# Fitting an antibody to a bacterial toxin

This site on a bacterial toxin poses a mixed chemical problem. Its strands offer hydrophobic side chains and backbone groups that need hydrogen-bond partners, while a neighbouring helix presents lysine, glutamate and histidines. An antibody Fv has to complement both surfaces at once.

Target: MRELHQPARKHYQRDRLDDKAVLHAAEHVLNSRPLDDEDDPRRWLMIGVDPAGRLLEVVSLIFDDGYELIIHAMKARSQHLTDL

Starting design: VH: DVQLQESGPSLVKPSQTLSLTCSVTGDSIIFQIWSWIRKFPGNRLEYMGYVAGIRNRGYNPSLKSRISITRDTSKNQYYLDLNSVTTEDTATYYCANYGPAYWGQGTLVTVSA VL: DIVLTQSPATLSVTPGNSVSLSCRASQSVSNYLHWYQQKSHESPRLLIKAASTRESGIPSRFSGSGSGTDFTLSINSVETEDFGMYFCQQLHTLLTTFGGGTKLEIK

Backbone model:
Amino acid sequence: MRELHQPARKHYQRDRLDDKAVLHAAEHVLNSRPLDDEDDPRRWLMIGVDPAGRLLEVVSLIFDDGYELIIHAMKARSQHLTDL
Amino acid sequence: DVQLQESGPSLVKPSQTLSLTCSVTGDSIIFQIWSWIRKFPGNRLEYMGYVAGIRNRGYNPSLKSRISITRDTSKNQYYLDLNSVTTEDTATYYCANYGPAYWGQGTLVTVSA
Amino acid sequence: DIVLTQSPATLSVTPGNSVSLSCRASQSVSNYLHWYQQKSHESPRLLIKAASTRESGIPSRFSGSGSGTDFTLSINSVETEDFGMYFCQQLHTLLTTFGGGTKLEIK
Repeated sequence: MRELHQPARKHYQRDRLDDKAVLHAAEHVLNSRPLDDEDDPRRWLMIGVDPAGRLLEVVSLIFDDGYELIIHAMKARSQHLTDL
Repeated sequence: DVQLQESGPSLVKPSQTLSLTCSVTGDSIIFQIWSWIRKFPGNRLEYMGYVAGIRNRGYNPSLKSRISITRDTSKNQYYLDLNSVTTEDTATYYCANYGPAYWGQGTLVTVSA
Repeated sequence: DIVLTQSPATLSVTPGNSVSLSCRASQSVSNYLHWYQQKSHESPRLLIKAASTRESGIPSRFSGSGSGTDFTLSINSVETEDFGMYFCQQLHTLLTTFGGGTKLEIK
């Protein structure tokens, strides 16, 4: 189950990203990497594609039971796009 | 805002490689994934494939052995190469973004001896 | 791969009447489905995104509905500029696919 953290929603809406774009990107990931050591929940940085083809960077907490909480999203910064 | 323009030959002989360029203005191509789409005589659309980077390319299985989609970020361009063309590859070729609200004007490519 | 079947292949209509165009997916695509219009000698135009969200600038006589496998594009009171080809596209898979199209023509 994947949910949107409300503070994250408030932040990315200022960048003119809506919930549908962020959720689509989280389901269409081109690249991902962990941000923390083996914690539960583990934080993941993902580069995903929204419905228009924009590259978004999305940070999720992924719990051992499969629950996912998106805690950050924005239009991807160029530093995260060099290894695509 | 973002504009796309196809360029390349309008006539290609069978067995040759069709090479097209899409020039993108209004933003850097690094921030989206980009597509090639073609329309056949008879009005059928075919999604050919996409490029996001060296390691993130996807191709229609019907074209996989013949197609390459690449980009050059310094020129803000991306490219289609379709090898070993036949008359069945005659179509209007479009560059576009992914869920495409931005389309080039299209370029008709005829494959004929 | 996901196949999109559009029906009917051709739809003849008198301007002023309303029509519905069908797109059926071979497996669920959730709401990840777009509708396009393409007139002769033009690039396709995005009409509806995510099954039901009208793109900016698209007249309100166009609407989309459905989810999963069955999707409908509705045009209330067809106008003469509406004649042309209509396509659906699924974006559930990263390699997207298009339907075969419906031709809307004057009766």

Every structure and outcome here is computed, so the rankings reflect predicted interfaces and no laboratory measurement. H: and L: mark the antibody's heavy and light chains, numbered sequentially along each, and unprefixed residues belong to the toxin. Each round is compared with the template, the best design so far.

## Round 1

The edits are H:N56→L and H:N97→V. In CDR-H2, H:N56 rests against L30, and in CDR-H3, H:N97 hydrogen-bonds to the backbone of A52.

The calculation strongly disfavors the pair and finds no reliable complex. Valine has no side-chain amide to offer A52, a plausible cost, though either edit could be responsible.

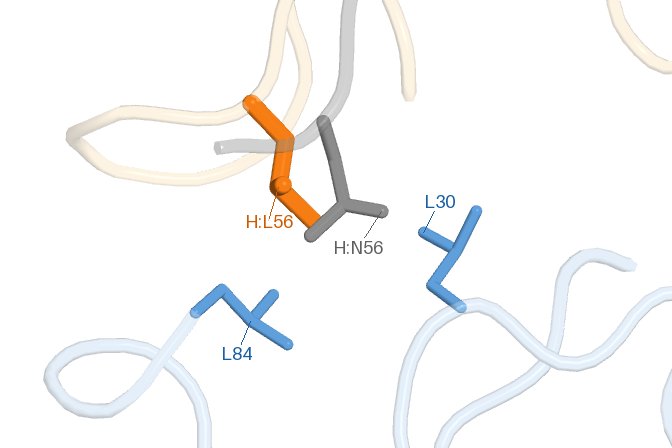
H:N56→L near L30 and L84, with the old side chain gray, the new one orange and target residues blue. Here and below, any dashes link polar atoms that lie close in one sampled model; only those that persist from model to model count as bonds in the text.

## Round 2

H:G53→Y in CDR-H2 accompanies L:H34→Y in CDR-L1. The glycine only grazes L84, and the histidine hardly reaches P51.

The ranking is essentially unchanged, and the template stays. H:Y53 lies against L30, I47, L55 and L81, and L:Y34 against P51. However, H:I54 and H:R55 lose their backbone pairing with L84, and H:I54 bonds to D83 instead. Added packing may be offset by disturbed hydrogen bonds.

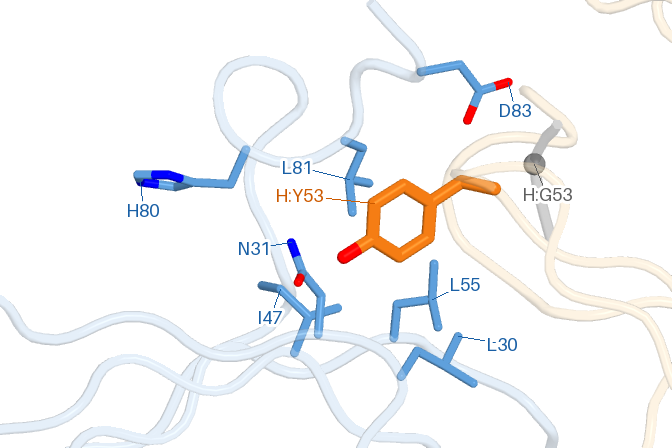
H:G53→Y with L30, I47, L55, L81 and D83.

## Round 3

Next come H:F31→M and L:Y32→W. In CDR-H1, H:F31 pairs its backbone with L55 and leans on S78 and L81. In CDR-L1, L:Y32 covers H24, E27 and H28 and hydrogen-bonds to E27.

This variant ranks lower. L:W32 spreads across K20, L23, H24, E27 and P51, keeping the E27 bond, while H:M31 retains only the backbone pairing. Losing the ring against S78 and L81 may outweigh the broader helix contact.

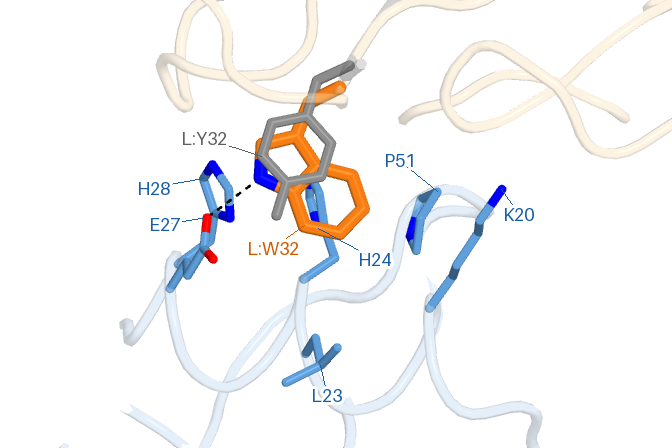
L:Y32→W with K20, L23, H24, E27, H28 and P51.

## Round 4

H:G53→D is paired with L:L91→F. The glycine is marginally in touch with L84, and L:L91 in CDR-L3 hydrogen-bonds through its backbone to H24 and H28.

The result is a large predicted loss, with no dependable placement of the antibody. Aspartate could put a charge near the hydrophobic patch reached in round 2, or phenylalanine could crowd the helix.

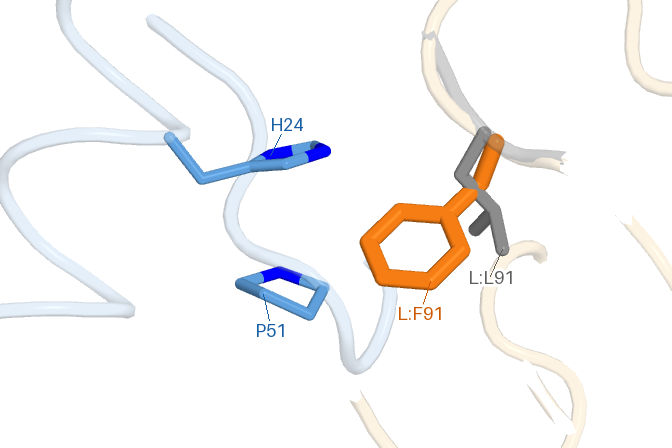
L:L91→F beside H24 and P51.

## Round 5

This round tests H:I30→L and H:G99→T. H:I30 sits on S78 and L81, while H:G99 in CDR-H3 shares a backbone hydrogen bond with P51.

The design ranks much worse, and its docking is uncertain. Such a close backbone approach may leave no room for threonine, although the reshaped side chain at H:30 could also matter.

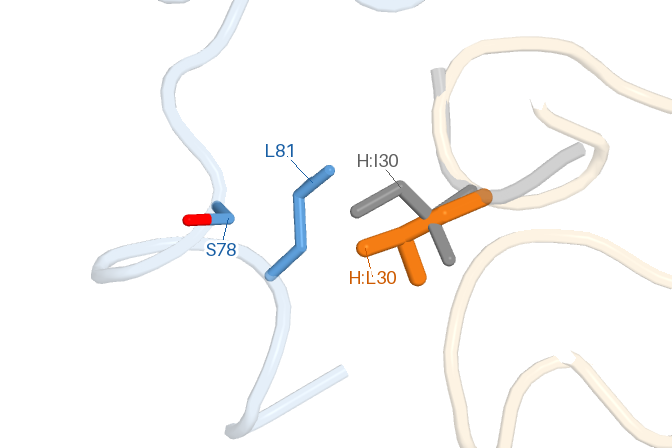
H:I30→L beside S78 and L81.

## Round 6

H:Q32→E alters a CDR-H1 residue lying against G53 and R54. L:Y32→H replaces the tyrosine that spans H24, E27 and H28.

The pair is favored by the calculation and becomes the template. H:E32 keeps the same neighbours, L:H32 retains only H24, and the H:I30 contact with S78 and the L:L91 bond to H24 disappear. These contacts do not explain the gain. Glutamate might complement the charge of R54, but no salt bridge appears.

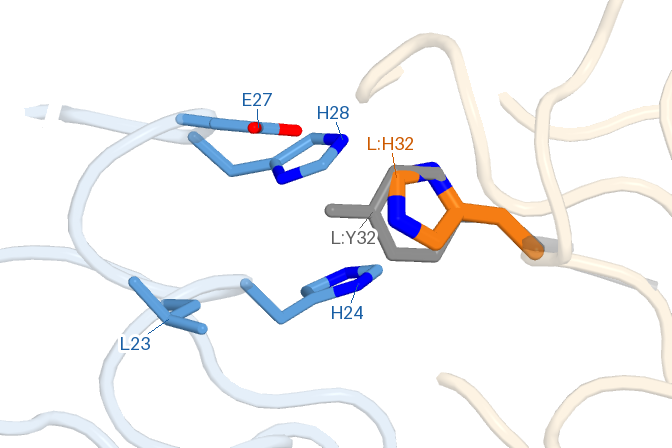
L:Y32→H with L23, H24, E27 and H28.

## Round 7

H:F31→Q replaces the ring on S78 and L81, and L:A50→W enlarges a CDR-L2 residue that just brushes K20.

Together they are predicted to be very harmful, leaving no trustworthy complex. Glutamine is probably a poor partner for L81, and tryptophan may not fit beside the helix.

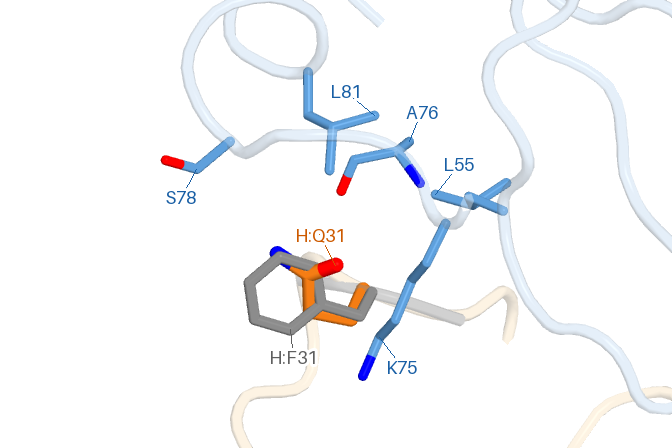
H:F31→Q with L55, A76, S78 and L81.

## Round 8

The edits are H:I33→Q and H:Y98→L. In CDR-H1, H:I33 contacts V49 and L55 and pairs its backbone with G53. In CDR-H3, H:Y98 rests on V49 and G53.

The variant ranks far lower, with no settled binding geometry. Both edits alter the cover over V49, so that hydrophobic surface may be left poorly matched.

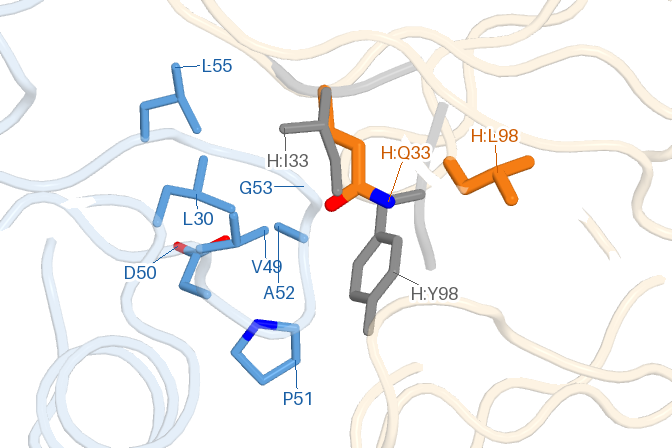
H:I33→Q and H:Y98→L around V49, P51, G53 and L55.

## Round 9

H:I33→T changes the isoleucine on V49 and L55, while L:H32→Y returns tyrosine in place of the histidine touching H24.

A large predicted loss follows. L:Y32 recovers its original helix contacts. H:T33 keeps the backbone pairing and adds a side-chain bond to G53, but lets go of V49 and L55. Since the starting design accommodates the tyrosine, lost hydrophobic packing at H:33 is the likelier cause.

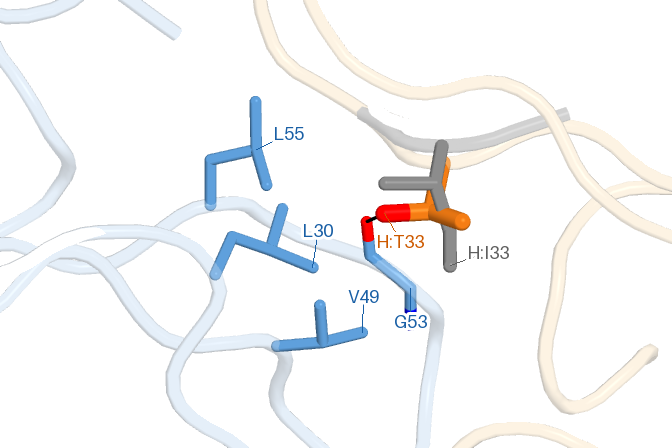
H:I33→T with L30, V49, G53 and L55.

## Round 10

H:F31→W and H:I33→F enlarge the side chains facing S78 and L81, and V49 and L55, respectively.

The calculation strongly disfavors them and cannot place the antibody with confidence. Both residues also pair with the toxin's backbone, so extra bulk may push those hydrogen bonds apart.

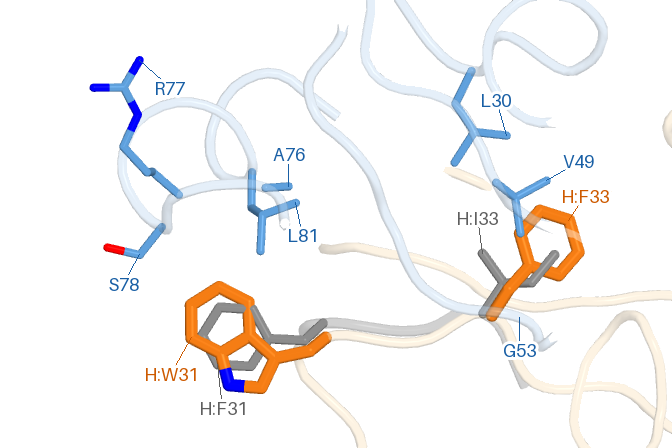
H:F31→W and H:I33→F with V49, G53, S78 and L81.

## Round 11

H:F31→M again replaces the ring on S78 and L81, now alongside L:L91→Y, where the leucine's backbone bonds to H28.

This combination ranks much lower and yields no credible complex. Methionine still allowed docking in round 3, and a large ring at L:91 also featured in round 4. Crowding there is a reasonable suspicion, though the partner edits differ.

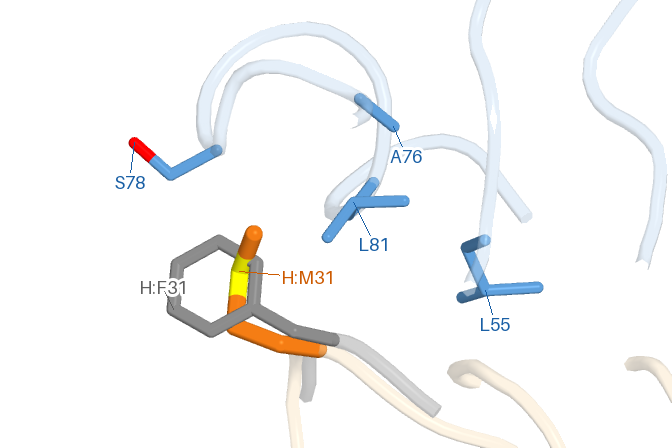
H:F31→M with L55, A76, S78 and L81.

## Round 12

H:Y98→Q removes the ring over V49 and G53, and L:L91→H changes the residue bonded to H28.

The pair is predicted to be harmful. H:Q98 keeps G53 but loses V49. L:H91 meets P51 and bonds through its backbone to H24 instead of H28, while L:T53 loses its bond to K20. Uncovering V49 could contribute, as could the altered helix contacts.

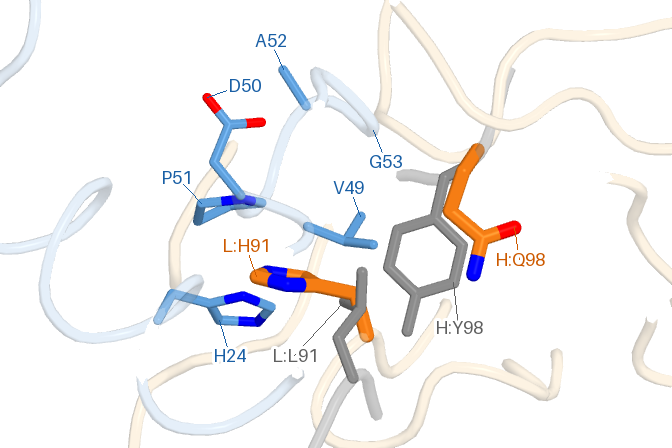
H:Y98→Q and L:L91→H with H24, V49, P51 and G53.

## Round 13

H:I33→V shortens the side chain on V49 and L55, and L:H32→W enlarges the one on H24.

This is a predicted gain, and both edits enter the template. H:V33 preserves its hydrophobic contacts and the G53 pairing. L:W32 covers K20, L23, H24, E27 and P51 and hydrogen-bonds to E27. The backbones of L:A50 and L:L91 gain bonds to K20 and H24, although L:L94 leaves V49.

Valine is shaped like the threonine of round 9, which suggests that H:33 needs nonpolar character. The broad indole may help too, which would point to methionine as the liability in round 3, but neither edit is tested alone.

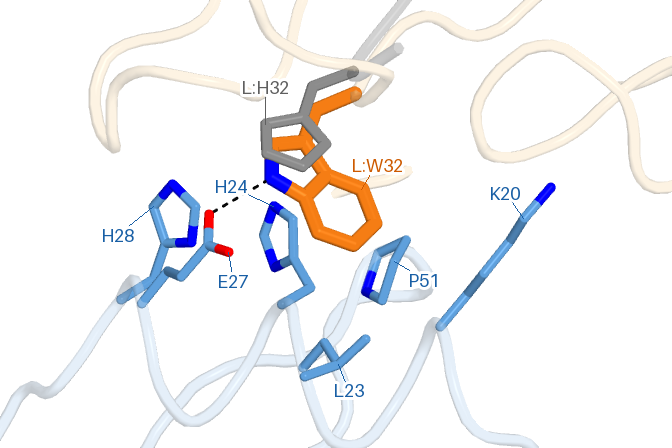
L:H32→W with K20, L23, H24, E27, H28 and P51.

## Round 14

H:E32→Q restores glutamine where glutamate touches G53 and R54. H:P100→G changes a CDR-H3 proline with no persistent toxin contact.

The variant ranks higher and is carried forward as the template. H:Q32 contacts only G53, H:G100 stays clear of the toxin, and H:N56 gains a hydrogen bond to the backbone of L30. Glycine may let the loop settle more comfortably, but the contacts offer no clear explanation.

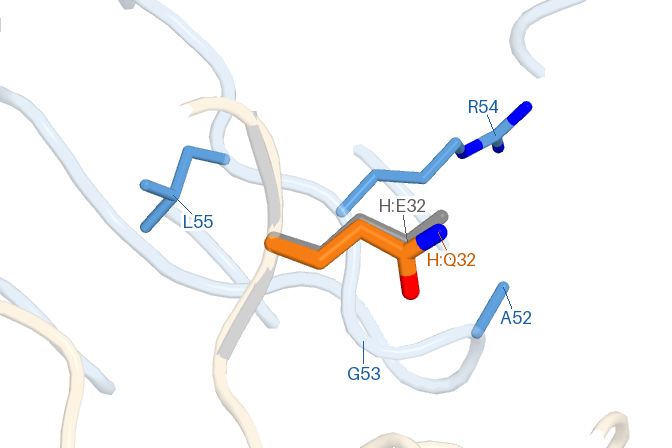
H:E32→Q with A52, G53, R54 and L55.

## Round 15

H:G53→F comes with L:T53→N in CDR-L2. The original residues make only glancing contact with L84 and K20, respectively.

The design ranks worse. H:F53 reaches L30, N31, I47, L55 and L81, L:N53 bonds to K20, and H:R71 forms a salt bridge with D83. Yet H:I54 and H:R55 lose their backbone pairing with L84, as in round 2, and H:R55 no longer rests on it. A ring at H:53 seems to gain contacts at the expense of the hold on the toxin's C-terminus.

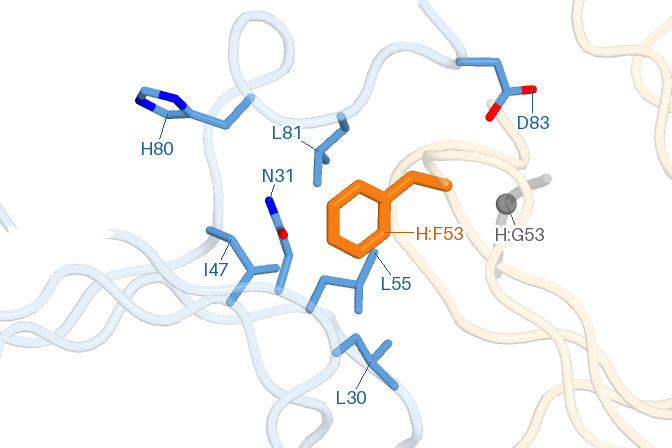
H:G53→F with L30, N31, I47, L55, L81 and D83.

## Round 16

The edits are H:N56→V and H:G99→F. The asparagine touches L30 and bonds to its backbone, while the glycine skims P51, A52 and G53.

The predicted loss is large, and no convincing complex emerges. Valine cannot make the asparagine's hydrogen bond, and phenylalanine may collide with the loop around P51. The result echoes rounds 1 and 5 without separating the two causes.

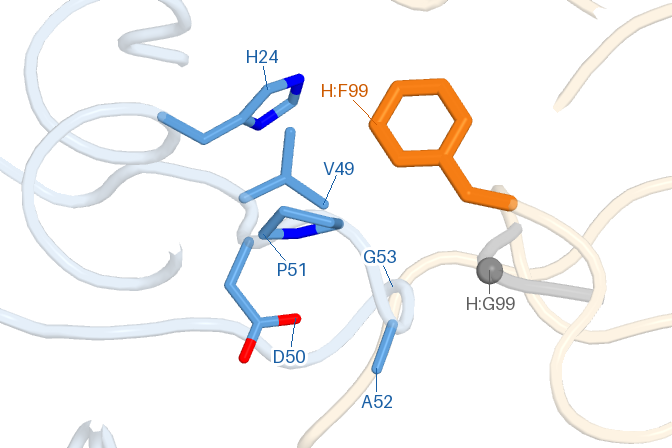
H:G99→F with V49, D50, P51, A52 and G53.

## What this target wants

The best design is the template from round 14. It differs from the start by H:I33→V, H:P100→G and L:Y32→W, ranks far higher, and has a confidently predicted interface.

Final design: VH: DVQLQESGPSLVKPSQTLSLTCSVTGDSIIFQVWSWIRKFPGNRLEYMGYVAGIRNRGYNPSLKSRISITRDTSKNQYYLDLNSVTTEDTATYYCANYGGAYWGQGTLVTVSA VL: DIVLTQSPATLSVTPGNSVSLSCRASQSVSNWLHWYQQKSHESPRLLIKAASTRESGIPSRFSGSGSGTDFTLSINSVETEDFGMYFCQQLHTLLTTFGGGTKLEIK

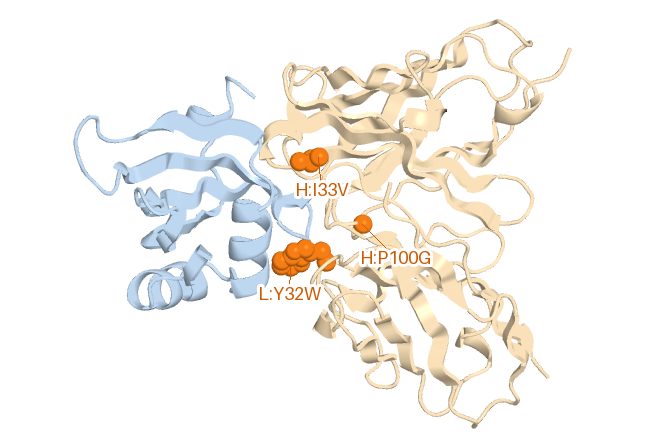
The whole final complex, with the toxin pale blue, the antibody pale orange and side chains that differ from the start as orange spheres.

The predictions favor compact hydrophobic packing around close backbone pairing. H:F31 and H:33 pair with L55 and G53, with valine or isoleucine at H:33 and tyrosine at H:98 covering V49. H:I30 and the H:F31 ring cover S78 and L81. Asparagines at H:56 and H:97 serve the backbone at L30 and A52, while H:I54 and H:R55 hold L84.

On the helix around H24, the best design uses a broad tryptophan at L:32 that also bonds to E27, supported by backbone bonds from L:A50, L:L91 and L:H92.

The calculations favor keeping glycine at H:53 and H:99, and avoiding polar replacements over V49, large rings at H:33 or L:91, and new contacts that cost the L84 pairing. Because every edit comes with a partner, these preferences for single positions remain inferences.